Designing an antibody Fv against a Bacteroidaceae sensor histidine kinase/response regulator

The chemical problem at this site was a mixed surface. Greasy and charged side chains lay side by side on several helices and a neighbouring loop, so a binder had to cover nonpolar patches without leaving buried polar groups unpaired. The target was a sensor histidine kinase/response regulator from Bacteroidaceae, possibly a single domain of it.

Target sequence: MKLRGKLLGLTESDEVKLPEIKSNDSALMERVMRSIQENIANPDFSVESLAEAVGLSRVQLHRKLKELTGLPASDLIRNVRMKHAATLLKENKVNIAQVAYAVGYTNQTYFSTCFRKYWGVSPTDYIEKVSQ

Starting Fv: VH: EVQLVESGGGLVQPGGSLRLSCAASGFSFSFYDMNWVRQAPGKGLEWVANIEFLSGTTYYVDSVRGRFTISRDNAKNSLYLQMNSLRAEDTAVYYCARQLLFFLSPGSLYFDYWGQGTLVTVSS VL: DIQMTQSPSTLSASVGDRVTITCRASQSINNNLAWYQQKPRKAPKLLIYKASSLQSGVPSRFSGSGSGTEFTLTISSLQPDDFATYYCQQEYLFTTTFGGGTKVEIK

All structures were predicted, and every effect came from comparing modelled interfaces, with nothing measured. Binder residues carry H: or L: for the heavy or light chain and are numbered sequentially along each; target residues have no prefix.

The first candidate made the change H:E52D in CDR-H2, where H:Glu52 had only grazed Lys83 and Thr87. The predicted outcome was a gain in binding, and it became the best design so far. The pose shifted, H:Asp52 joined H:Asp33 in forming a salt bridge with Lys83, and H:Ser55 and H:Thr57 gained hydrogen bonds to Thr87. The shorter side chain probably placed the same charge better.

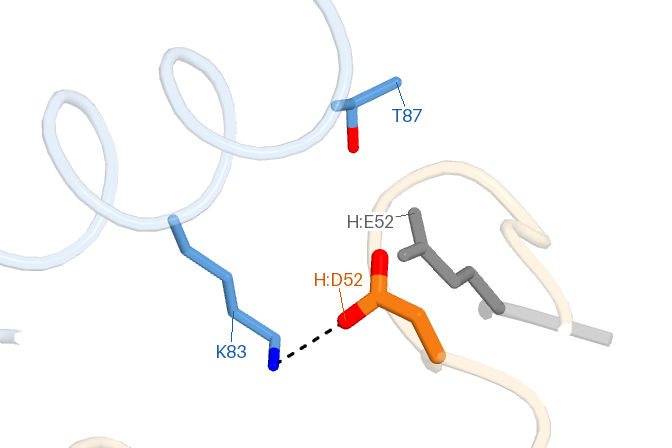
H:E52D beside Lys83 and Thr87, with the old side chain gray, the new one orange and target residues blue. Dashes in these pictures mark polar contacts in a single prediction; some don't hold up in repeat predictions, and the text doesn't count them.

H:G26F replaced a CDR-H1 glycine that had brushed Glu20. Engagement with the target was expected to be preserved, and the change was not kept. The phenylalanine also only brushed Glu20, suggesting that the ring had little to cover at this edge of the site.

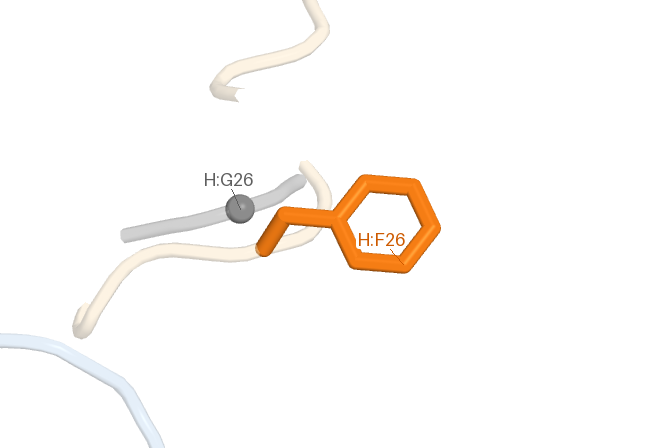
H:G26F, with no target residue near enough to be drawn.

H:Y59F removed the hydroxyl from a CDR-H2 tyrosine that had rested against Lys90 and hydrogen bonded to Tyr126. Predicted binding was tentatively unchanged, so the tyrosine stayed. The ring still met Lys90, but the bond to Tyr126 was gone. That bond was apparently dispensable, or was offset by small rearrangements nearby.

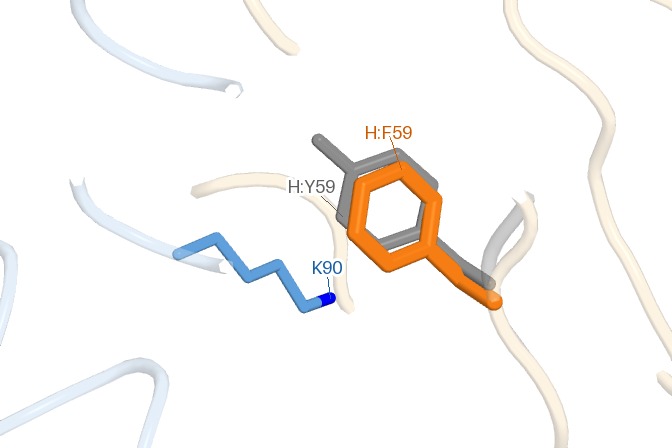
H:Y59F near Lys90, with the old binder laid onto the new pose.

H:Y32W and H:D33V came together in CDR-H1. H:Tyr32 had lightly touched Glu20 and Ile21, and H:Asp33 had paired with Lys83. Modelled affinity decreased sharply relative to the best design so far, and both were dropped. No reliable pose emerged. Losing the acid was a plausible cause, though the larger tryptophan could also have interfered.

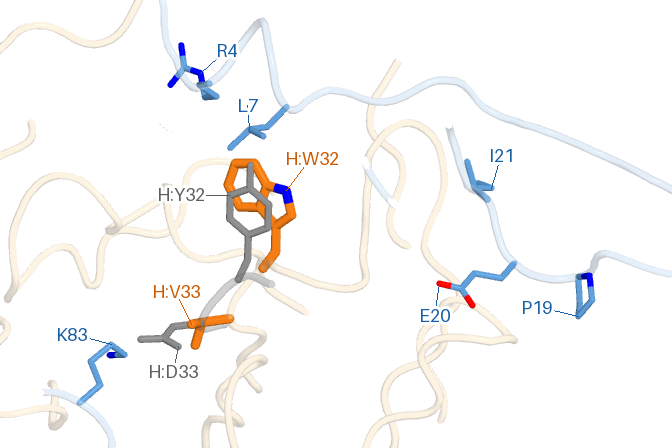
H:Y32W and H:D33V, with target residues including Glu20, Ile21 and Lys83.

The next candidate combined H:S28L in CDR-H1 with H:P106M in CDR-H3. H:Ser28 had hydrogen bonded to Ser26 and the backbone of Ile21 and Lys22, while H:Pro106 had leaned on Tyr118. The computed result was a loss of binding, and neither was kept. In a shifted pose, the methionine still reached Tyr118, while the leucine touched Ile21 and Ser26 without any hydrogen bonds. Those missing bonds may explain the loss, but the changes were not separated.

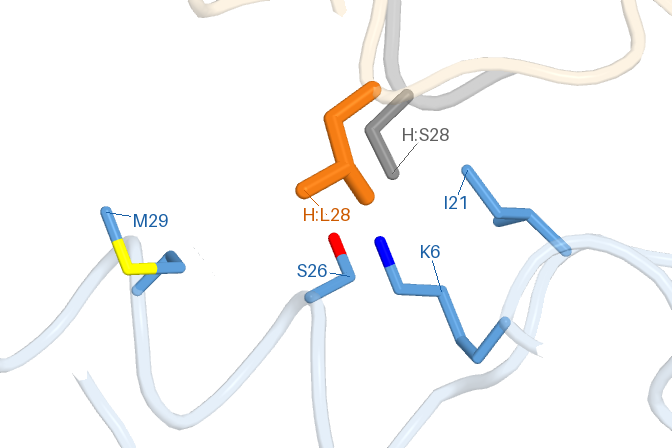
H:S28L near Ile21, Ser26 and Met29, with the old binder laid onto the new pose.

H:D33N, which neutralized a partner of Lys83, was paired with H:L104F at a CDR-H3 leucine that had contacted Pro19. With these changes, engagement was predicted to be severely impaired, and they were discarded. The pose moved and the asparagine held no steady contact, although the phenylalanine found Glu15, Leu18 and Leu71. Since asparagine is about the size of aspartate, suspicion fell on the lost charge, without clearing the phenylalanine.

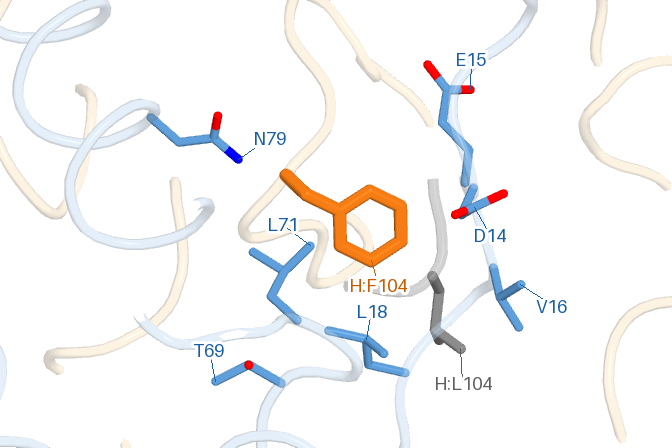
H:L104F near Glu15, Leu18 and Leu71, with the old binder laid onto the new pose.

L:Y92R altered a CDR-L3 tyrosine that by then had no steady contact with the target. Predicted binding was tentatively improved, and this became the best design so far, carrying H:E52D with it. The arginine made no steady contact either, so the contacts did not explain the gain.

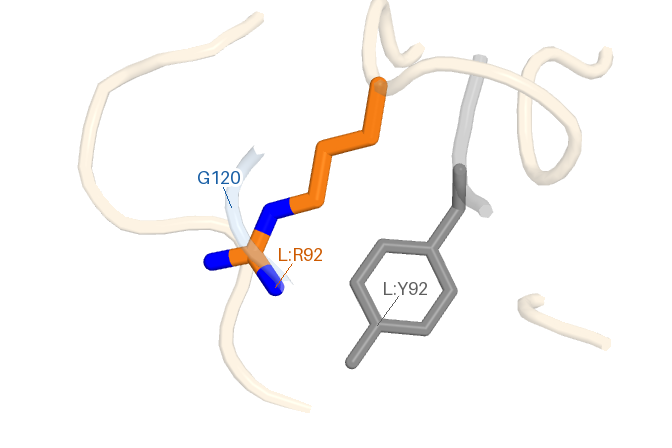
L:Y92R, with the target's Gly120.

H:F31D put an acid in place of a CDR-H1 ring that had nestled among Ile21, Ser26, Met29, Glu30 and Met33. Computed affinity decreased steeply against the best design so far, and the phenylalanine was retained. The aspartate made no lasting contact, the pose shifted, and H:Ser28 lost its hold on Ile21. A small charged group was probably a poor cover for this largely nonpolar patch, especially beside Glu30.

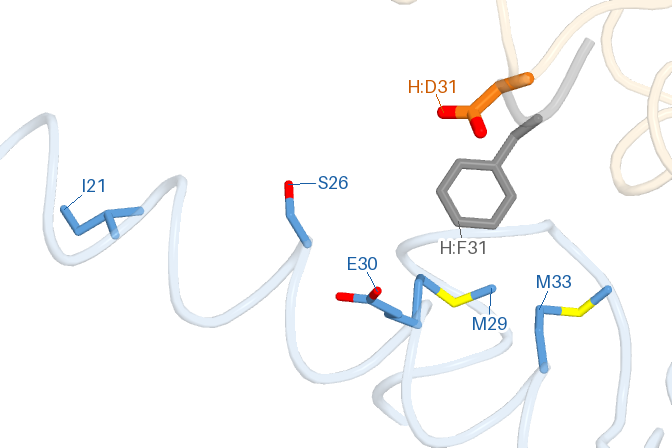
H:F31D with Ile21, Ser26, Met29, Glu30 and Met33.

H:F31T changed the same ring, together with H:F103Y at a CDR-H3 phenylalanine that had lain against Thr69 and Leu71. The modelled outcome was a loss of binding, and both were set aside. In the altered pose, the tyrosine met Met33 and Leu76, and its backbone hydrogen bonded to Asn79. The threonine found no steady partner, and H:Ser28 again let go of Ile21. This suggested that the patch needed nonpolar bulk, though the tyrosine's share was unknown.

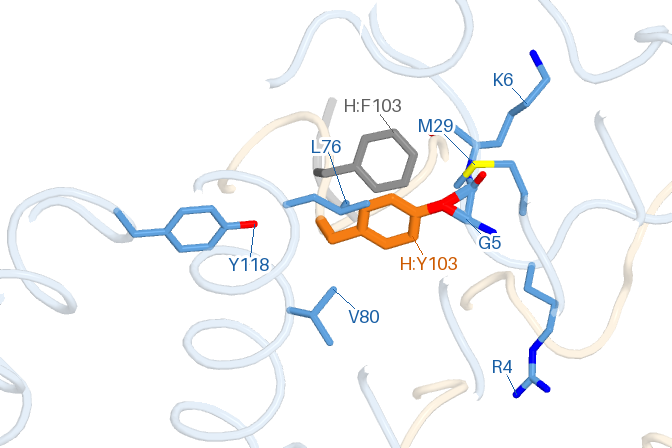
H:F103Y near Met29, Leu76 and Val80, with the old binder laid onto the new pose.

H:S55F in CDR-H2 was tried with H:L104P in CDR-H3. The serine had touched Thr87, and the leucine Leu18 and Pro19. Engagement was expected to be enhanced, and both joined H:E52D and L:Y92R in the best design so far. H:Phe55 spread across Lys83, His84 and Thr87, whereas H:Pro104 only skimmed Tyr118. The ring may have helped by covering the helix face and the lysine's hydrocarbon stem, and the proline by stiffening its loop, but neither was tested alone.

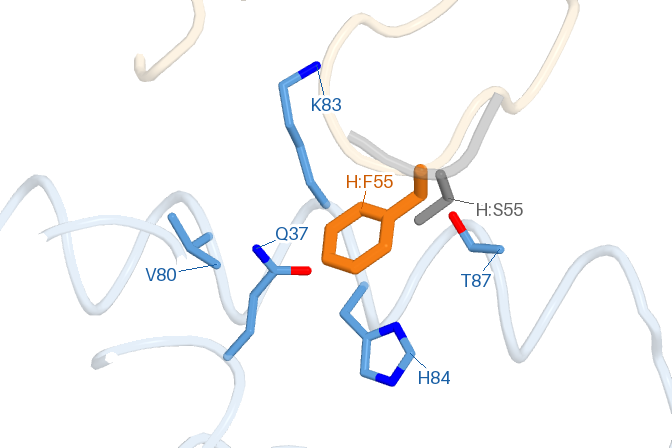
H:S55F with target residues including Lys83, His84 and Thr87.

H:F102L trimmed a CDR-H3 ring that now lay over Leu18 and Pro19. Predicted binding was tentatively reduced, and the change was rejected. The leucine met Ile21 instead, and as the pose shifted, H:Tyr32 lost a hydrogen bond to the Ile21 backbone and H:Phe53 left Lys83. Being hydrophobic was apparently not enough; a broad, flat ring may have fitted the target's loop better.

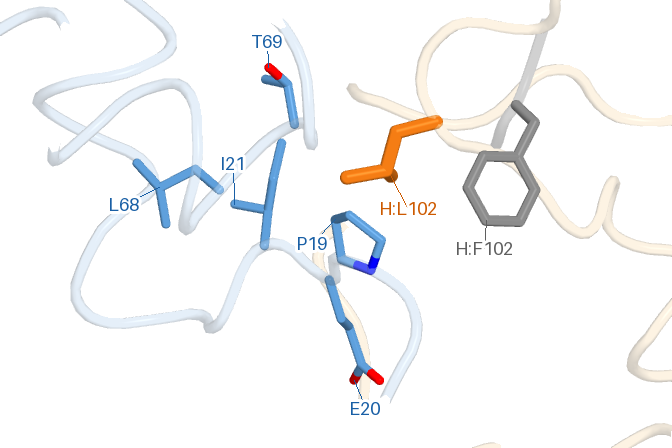
H:F102L near Pro19, Glu20 and Ile21, with the old binder laid onto the new pose.

H:D33Y replaced the aspartate paired with Lys83, with no accompanying change. Modelled affinity decreased greatly from that of the best design so far, and the aspartate stayed. The tyrosine touched Lys83 and hydrogen bonded to it, but the pose moved and H:Asp52 lost its salt bridge too. Together with the valine and asparagine candidates, this implied that the position needed a compact negative charge.

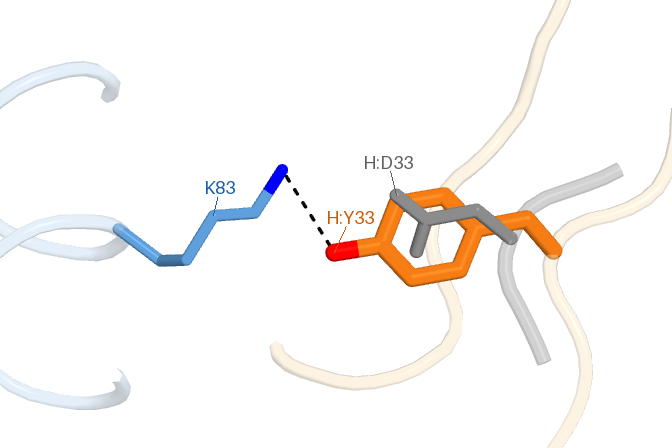
H:D33Y beside Lys83.

H:L100S shortened a CDR-H3 leucine that had rested on Leu18. The predicted outcome was no real change in binding, and it was not carried forward. The serine scarcely reached Leu18, and H:Tyr32 lost its bond to the Ile21 backbone. Other binder residues also covered Leu18, which may have made this leucine expendable.

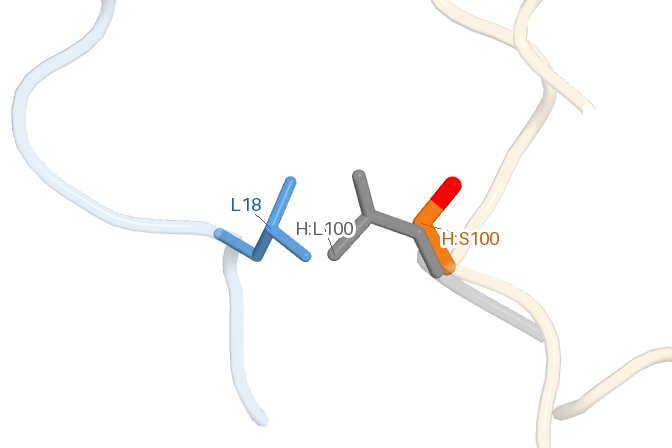
H:L100S beside Leu18.

H:L101I and H:P106N were made together in CDR-H3, where the leucine had contacted Ile21 and Thr69 and the proline Tyr118. Engagement was predicted to be preserved, and the best design so far stood. The isoleucine only grazed Lys83, while the asparagine formed a main-chain hydrogen bond with Lys117 and the H:Phe103 backbone bonded to Asn79. The new polar contacts may have balanced the lost packing.

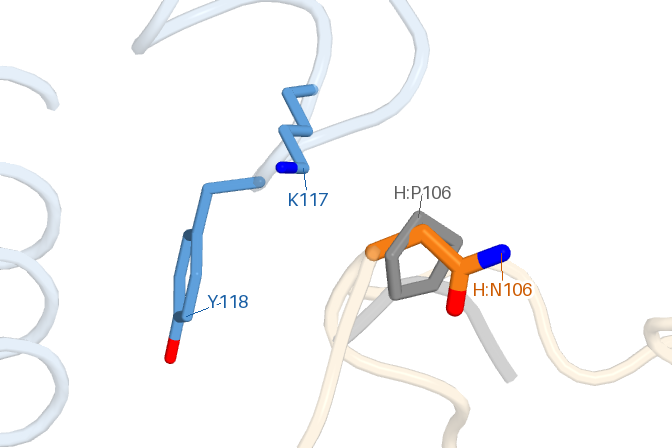
H:P106N with Lys117 and Tyr118.

L:Y49W enlarged a framework tyrosine that had sat against Leu18. Predicted binding was tentatively reduced, and the tyrosine was kept. The tryptophan contacted Lys17 instead, the pose shifted, and both H:Ser28 and H:Tyr32 lost hydrogen bonds to the Ile21 backbone. The larger ring may have disturbed how the target's loop was seated.

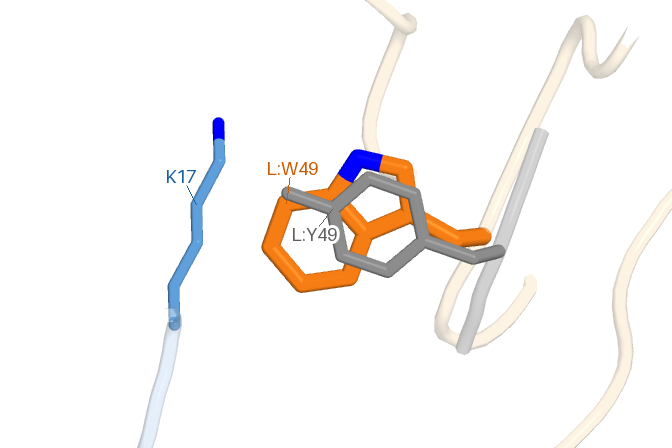
L:Y49W near Lys17, with the old binder laid onto the new pose.

The best design overall carried H:E52D, H:S55F, H:L104P and L:Y92R. Its modelled interface was confident, and it was predicted to bind far better than the starting Fv.

Final Fv: VH: EVQLVESGGGLVQPGGSLRLSCAASGFSFSFYDMNWVRQAPGKGLEWVANIDFLFGTTYYVDSVRGRFTISRDNAKNSLYLQMNSLRAEDTAVYYCARQLLFFPSPGSLYFDYWGQGTLVTVSS VL: DIQMTQSPSTLSASVGDRVTITCRASQSINNNLAWYQQKPRKAPKLLIYKASSLQSGVPSRFSGSGSGTEFTLTISSLQPDDFATYYCQQERLFTTTFGGGTKVEIK

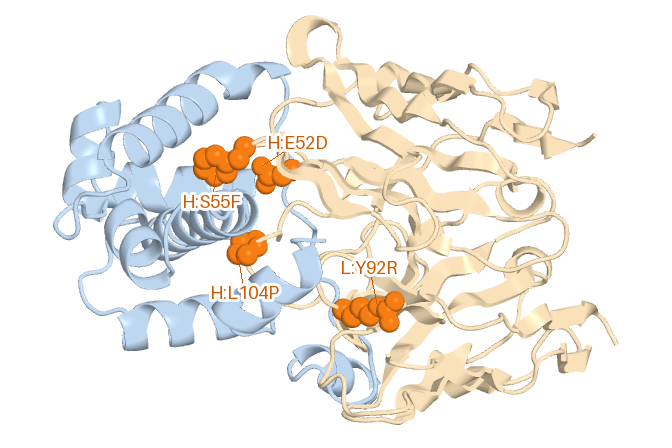
The final complex, with the target pale blue, the binder pale orange and side chains that differ from the start as orange spheres.

The predictions favored, above all, short acids at H:33 and H:52 paired with Lys83, and a large nonpolar side chain, here H:Phe31, over Ile21 and Met29. Along the target's loop they favored H:Phe102 on Leu18 and Pro19 and a tyrosine at L:49. With less certainty, because they were changed only in pairs, they favored a hydrogen-bonding serine at H:28 and a ring at H:55 over His84 and Thr87, accompanied by H:Pro104. They also favored L:Arg92, for no visible reason.

The predictions argued against removing the charge at H:33, putting small polar residues at H:31, trimming H:102 to leucine or enlarging L:49 to tryptophan. A ring at H:26 brought no computed benefit, while the H:Tyr59 hydroxyl and the bulk of H:Leu100 could each be given up at little predicted cost.